Nanobody variants against a YheU family protein

The target is a YheU family protein from Gammaproteobacteria.

Target sequence: MGQLNIPWQELSKDALDGVIQEFVTREGTEYGALEVSMADKCHQVRQQLERGEALITFDESTQSCSIVPVG

Starting nanobody (VHH), numbered sequentially along the chain: QVQLVESGGGMVQPGGSLRLSCAASGFTSDDYLESWVRRAPGKGPEWVSVIGSRGGYISYADSVEGRFTISRDNAKNTLYLQMNSLKPEDTALYYCARLEFSSSPRARYYWGQGTQVTVSS

Predicted starting complex, target first:
């Protein structure tokens, strides 16, 4: 149905940080006791976006953003 | 308070053109995307086109690329969709949508009431 790609470059720093934090919080609780800190995960995701290795998507049906790998 | 109002829909013959407008009021965020979304009879919503608030990003669905042009007049706070070479398959209720981001982690999504486009011979 229509996921919308959101160019991370169109977001202010604060908005981008918010999207990343929300995504990492949502995804981190589903996989148990892995020892990667929240801060480390957010930094990793930001780097992936800046390197073109990940994309932000918006799904209208769930009204939420996700971050998905390119390859 | 906040409001999106679409206009410009109507009936047109195949091959014809229409220009849709979406007037936005009450919004204060600078971090947003605006888009056109359509709902054809018996189908769910489809992203038609997207434009960034700063004008650097534009995208189109494959089905309309080359025929539709999205644009924005920031002074009038108005979003446009120029639709050329219209086909019966373009018949739908067209919504203006706005996706706002803020320092809050939650994106907010707003819709207008929609404007009907009917392409029929």
């Amino acid at each position: 149905m229509g996921q919308l790609n959101i160019p991370w470059q169109e977001l202010s720093k604060d908005a981008l940080d918010g999207v990343i934090q929300e995504f990492v919080t949502r995804e981190g609780t589903e996989y148990g006791a892995l020892e990667v800190s929240m801060a480390d995960k957010c930094h990793q995701v930001r780097q992936q976006l800046e390197r073109g290795e990940a994309l932000i998507t918006f799904d209208e049906s769930t009204q939420s953003c996700s971050i998905v790998p390119v390859g | 308070q906040v409001q999106l109002v679409e206009s410009g829909g109507g009936m047109v013959q195949p091959g014809g053109s229409l220009r849709l407008s979406c007037a936005a009021s009450g919004f204060t965020s600078d971090d947003y995307l605006e888009s056109w979304v359509r709902r054809a009879p018996g189908k769910g919503p489809e992203w038609v086109s997207v434009i960034g608030s700063r004008g650097g990003y534009i995208s189109y669905a494959d089905s309309v690329e080359g025929r539709f042009t999205i644009s924005r007049d920031n002074a009038k706070n108005t979003l446009y969709l120029q639709m050329n070479s219209l086909k019966p398959e373009d018949t739908a209720l067209y919504y203006c949508a706005r996706l706002e981001f803020s320092s809050s982690p939650r994106a907010r999504y707003y819709w207008g009431q929609g404007t009907q486009v009917t392409v029929s011979s």

All structures and binding outcomes described here are computed predictions, not measurements.

The first variant carries P105G in CDR3 and is a far better predicted binder than the starting nanobody. P105 rests against G18 and E22 on a target helix, whereas the glycine only grazes target G18 and V19. Binder framework residue V37 also gains a contact with target M1. Since position 105 loses contact, the benefit may come from relieving a tight fit against the helix or from freeing the loop of proline's backbone constraint. This variant becomes the parent, the best design so far and the basis for further substitutions.

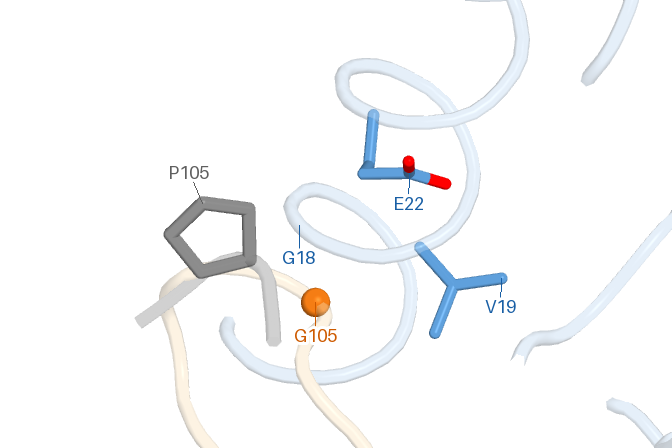
P105G near target G18, V19 and E22, with the old side chain in gray, the new residue in orange and target residues in blue. Each close-up shows one of several predicted models, with close polar atoms joined by dashes; the text follows the consensus of the predictions, so the two can differ.

L33F, in CDR1, is predicted to boost binding. The leucine contacts target I6 and P7, and the phenylalanine keeps both while extending to target E10 and L11. The larger, flat ring probably covers this mostly nonpolar patch more completely. F33 is carried forward.

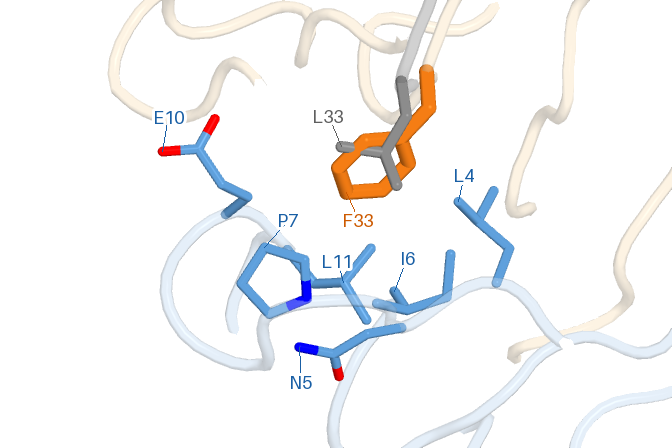
L33F with target residues including I6, P7, E10 and L11.

R54G, in CDR2, leaves predicted binding about the same. The arginine lies against target E10, which the glycine hardly reaches. Although a positive side chain beside a glutamate looks useful, this contact seems to contribute little here. The parent keeps R54.

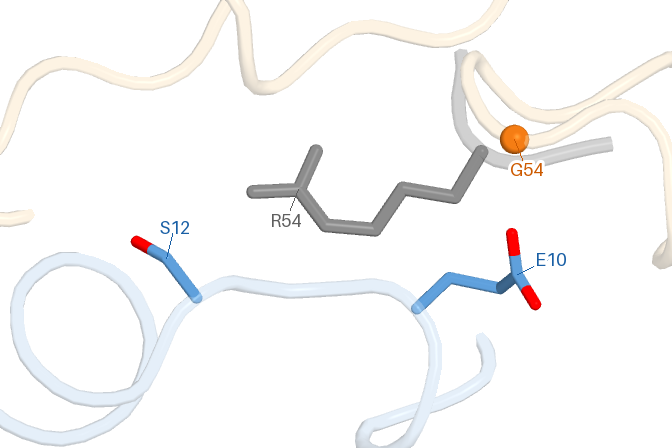
R54G beside target E10 and S12.

The CDR3 substitution A107P is expected to enhance affinity. Alanine makes only glancing contact with target F58 and C65, while the proline ring sits against both. Elsewhere, binder W47 gains contact with target F58 and binder R106 forms a salt bridge with target E22, although binder D31 loses its contact with target A15. Proline plausibly fills a small hydrophobic space and steadies the loop at the same time. The variant becomes the new parent.

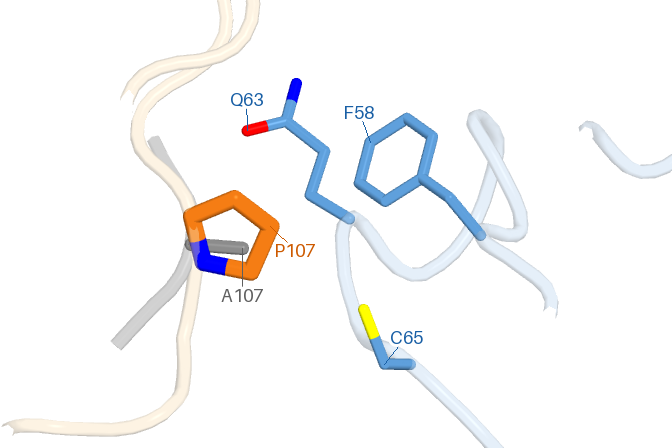
A107P with target F58, Q63 and C65.

At the same position, P107K is computed to be unfavorable. The lysine contacts target S64 and C65 and forms a salt bridge with target E22, but gives up proline's contact with target F58. Binder R106 meanwhile loses its own hold on E22, so one salt bridge merely replaces another. The likely cost is the loss of a compact, rigid group against the aromatic ring. P107 stays.

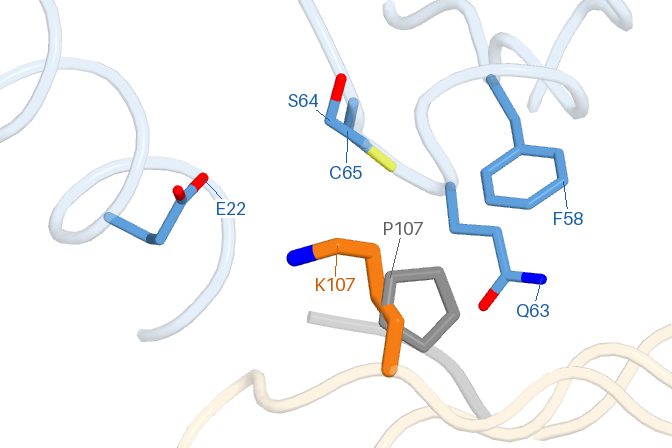
P107K among target E22, F58, Q63, S64 and C65.

G56R, in CDR2, is computed to be neutral. The glycine has no consistent contact with the target, and the arginine only brushes target E10. Placing a positive charge near this glutamate produces no salt bridge, and the substitution is not kept.

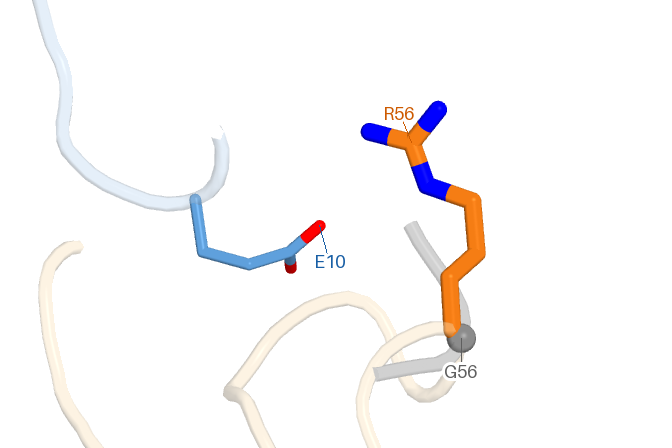
G56R near target E10.

A variant combining R106S and Y109F, both in CDR3, has about the same expected affinity as the parent. The serine loses the salt bridge to target E22, but it also removes a positive charge from the vicinity of target R26, and the two effects may offset each other. F109 keeps the tyrosine's contacts with target F58 and E60 and drops the one with Q63. Binder V37 and W111 both pick up target M1. The pair is not carried forward.

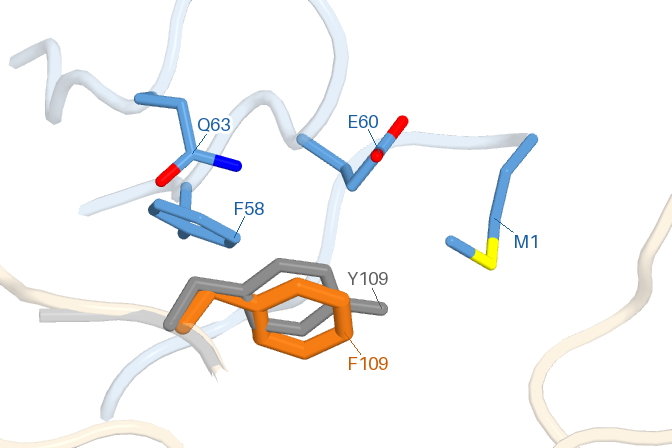
Y109F from the double variant, with target M1, F58, E60 and Q63.

R106G on its own is predicted to neither boost nor diminish binding. A backbone hydrogen bond to target E22 takes the place of the salt bridge, and the like-charge pairing with target R26 disappears. Binder P107 loses contact with target C65, while binder D31 and W47 gain target A15 and E60, respectively. The arginine side chain appears dispensable, but removing it brings no advantage and the parent is unchanged.

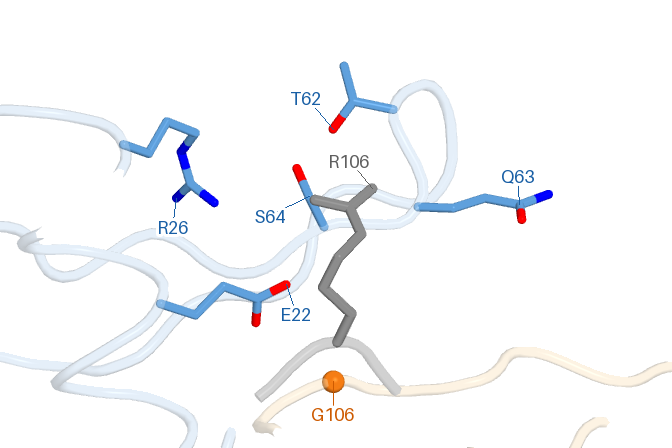
R106G with target E22, R26, T62, Q63 and S64.

Y57F, in CDR2, gives an equivalent predicted binder. Both rings lie against target P7 and E10, which suggests that the tyrosine hydroxyl adds little at this site. The parent retains Y57.

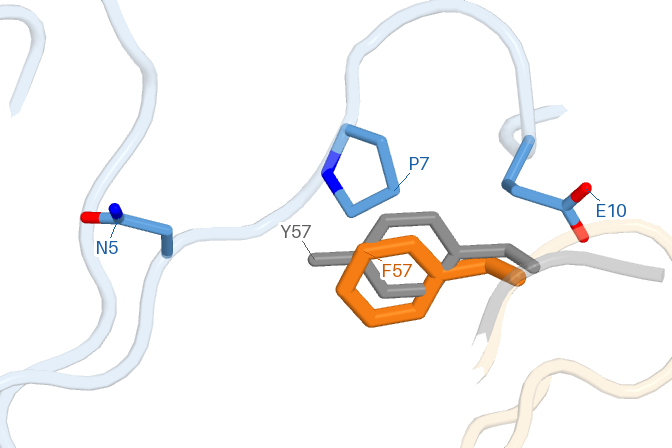
Y57F alongside target N5, P7 and E10.

L99W, in CDR3, is expected to reduce affinity sharply. Tryptophan contacts target F58 just as leucine does, but binder F101 loses target V19 and binder D31 no longer fits closely against target S12. The indole is probably too large for the space and disturbs neighboring parts of the interface without finding a new partner. L99 is retained.

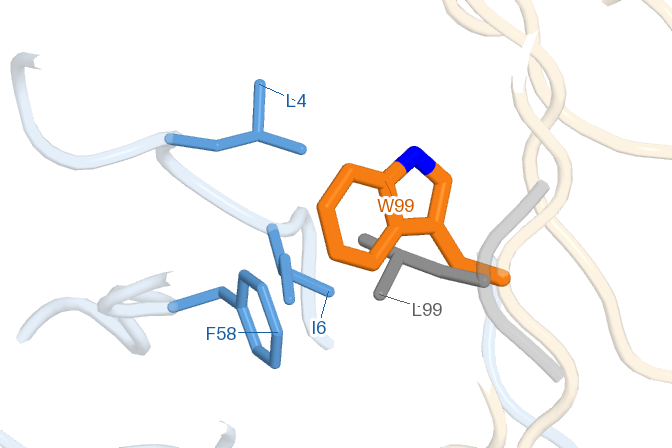
L99W with target L4, I6 and F58.

With S53G in CDR2, predicted binding is essentially unchanged. Serine and glycine both make only marginal contact with target E10. Binder D31 and V37 gain contacts with target A15 and M1, respectively, and the salt bridge between binder R106 and target E22 is lost. These shifts add up to no evident benefit, and S53 stays.

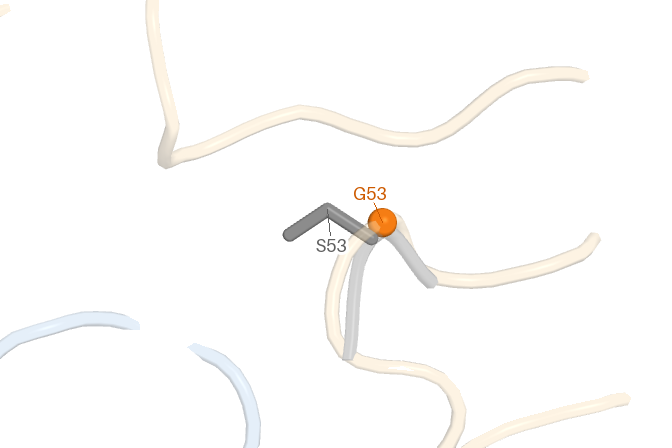
S53G, with no target residue close enough to be drawn.

The conservative CDR3 substitution R106K has little effect on expected affinity. Lysine still lies against target E22, but has neither the salt bridge nor the close approach to target R26. Binder D31 regains target A15. Together with the serine and glycine variants, this suggests that the arginine's charge interactions are worth little on balance. The parent stands.

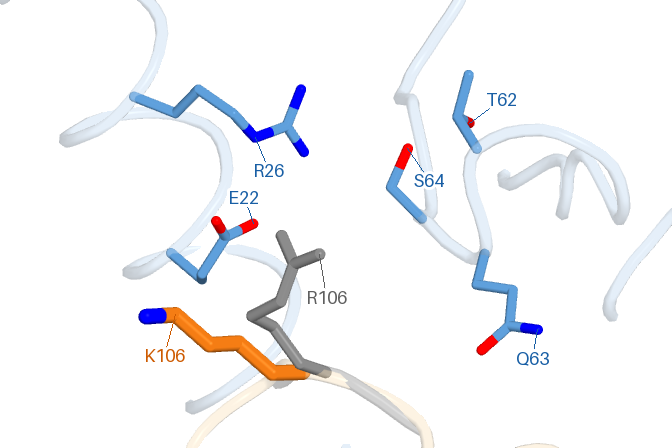
R106K near target E22, R26, T62, Q63 and S64.

G55I in CDR2 and S103G in CDR3, made together, are computed to be neutral. Where G55 scarcely meets target E10, the isoleucine contacts target Q9 and E10, and the binder backbone at positions 53, 54 and 55 hydrogen bonds to E10. Binder V37 also gains target M1. At position 103, serine's contact with target D14 gives way to faint contacts with D14, A15 and G18. A gain in one loop may cancel a loss in the other, or both may be unimportant. Neither substitution is kept.

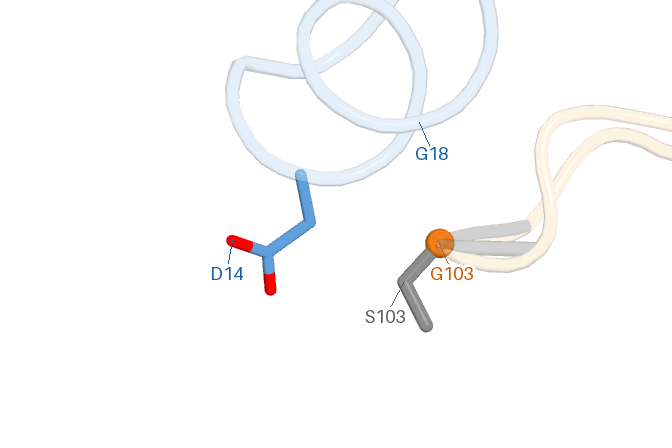
S103G from the double variant, with target D14 and G18.

Y109F alone is a comparable predicted binder to the parent. As in its pairing with R106S, the ring stays on target F58 and E60 and loses Q63, while binder V37 and W111 gain target M1. Binder D31 also gains target A15, and binder R106 loses its salt bridge. The hydroxyl and the Q63 contact seem unnecessary, but the parent remains as it is.

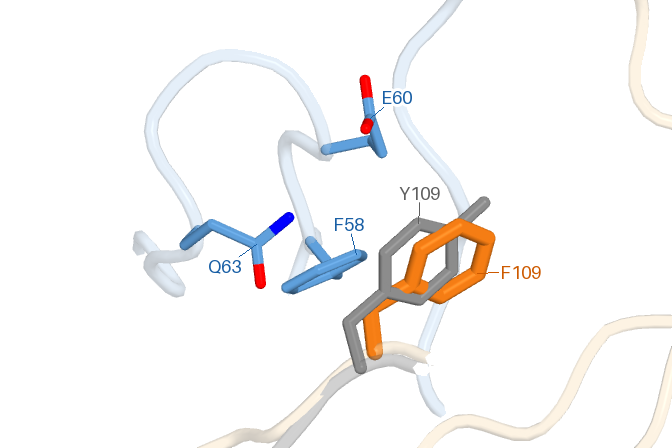
Y109F with target F58, E60 and Q63.

Y57V in CDR2 combined with Y109L in CDR3 is predicted to boost binding. The valine makes no lasting contact with the target, and neighboring binder I58 takes over the tyrosine's contacts with target P7 and E10. L109 keeps target F58 and E60 but not Q63, and binder W111 gains target M1. Smaller side chains may let the two surfaces settle together more comfortably, although neither substitution is tested alone and the gain cannot be assigned to one of them. Both enter the parent.

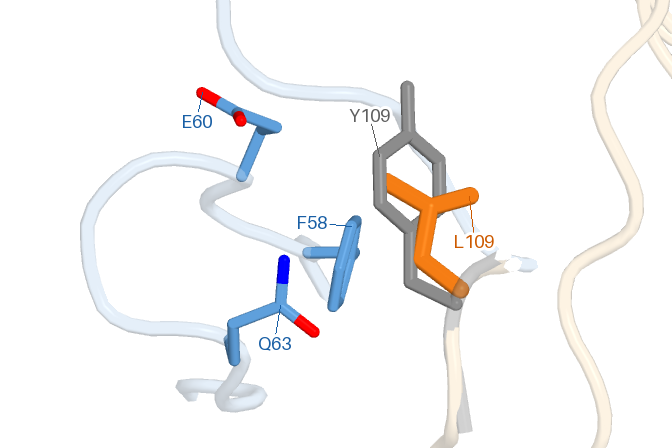
Y109L from the double variant, with target F58, E60 and Q63.

P107W, in CDR3, is a far poorer predicted binder than this parent. The tryptophan keeps contact with target F58 but trades target C65 for Q63, and binder R106 no longer rests against target E22. As with lysine, a large side chain seems to fit poorly here, and any loop stiffening from proline is lost. Contact with F58 is evidently not sufficient by itself. The parent keeps P107.

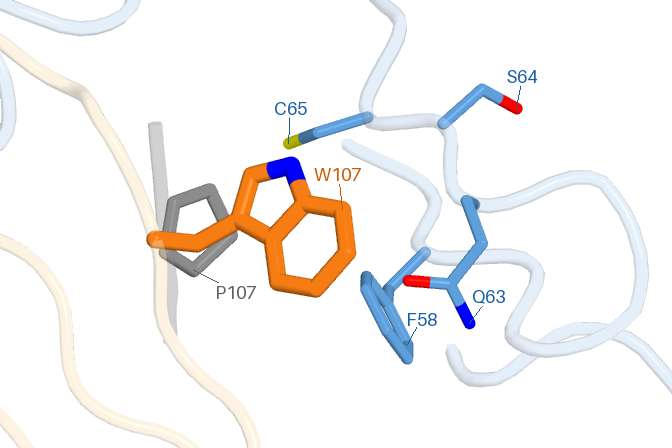
P107W among target F58, Q63, S64 and C65.

S53H, in CDR2, makes no appreciable difference to predicted binding. In this parent the serine has no stable target contact, and the histidine only skims target E10, while binder I58 loses its contact with that glutamate. Like the glycine variant, this points to a tolerant position at the edge of the interface. The substitution is not adopted.

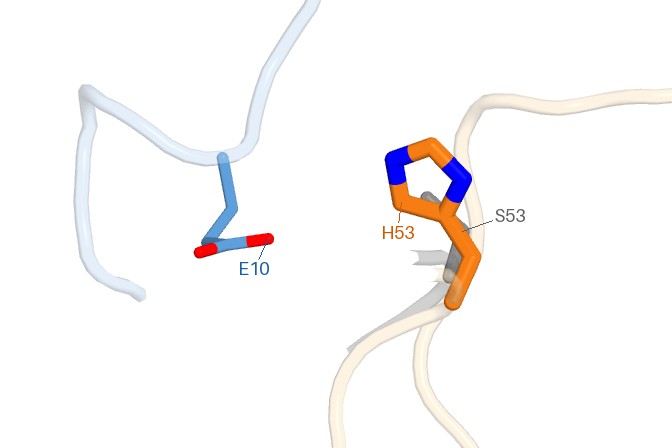
S53H near target E10.

The best design overall carries L33F, Y57V, P105G, A107P and Y109L. It is a far better predicted binder than the starting nanobody, and its interface is modelled with confidence.

Final sequence: QVQLVESGGGMVQPGGSLRLSCAASGFTSDDYFESWVRRAPGKGPEWVSVIGSRGGVISYADSVEGRFTISRDNAKNTLYLQMNSLKPEDTALYYCARLEFSSSGRPRLYWGQGTQVTVSS

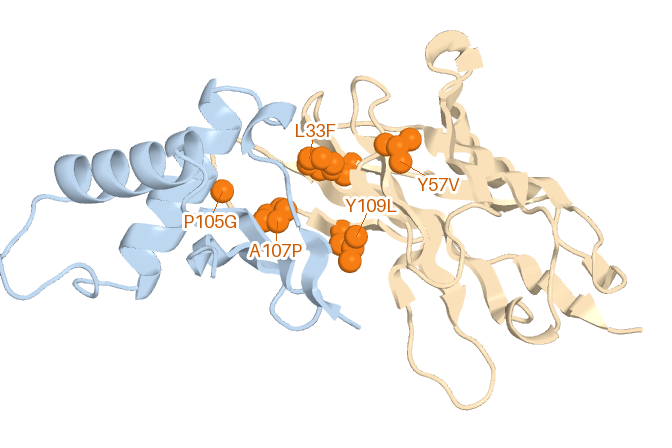
The whole final complex, with the target in pale blue, the binder in pale orange and the side chains that differ from the start as orange spheres.

Against this target, the predictions favor nonpolar side chains of well-matched size on two patches. Around target I6, P7 and L11, they prefer phenylalanine to leucine at binder position 33, with binder I58 and F101 covering the same patch. Around target F58 and C65, they favor compact residues: leucine at binder position 99 and proline at 107. Leucine at 109 is favored in combination with valine at 57, and glycine is strongly preferred to proline at 105, where CDR3 passes the target helix.

The modelled interface also includes binder framework residues V37, P45, W47 and W111 around the target's N-terminus, and hydrogen bonds from binder D31 to target S12. These positions, like I58 and F101, are not varied, so their importance is inferred from contacts alone. Changing the charge near target E10 or E22 through binder positions 54, 56 and 106 does little for predicted affinity. The predictions argue most strongly against tryptophan at 99 or 107, and also against giving up the proline at 107 for a lysine, even one that forms a salt bridge.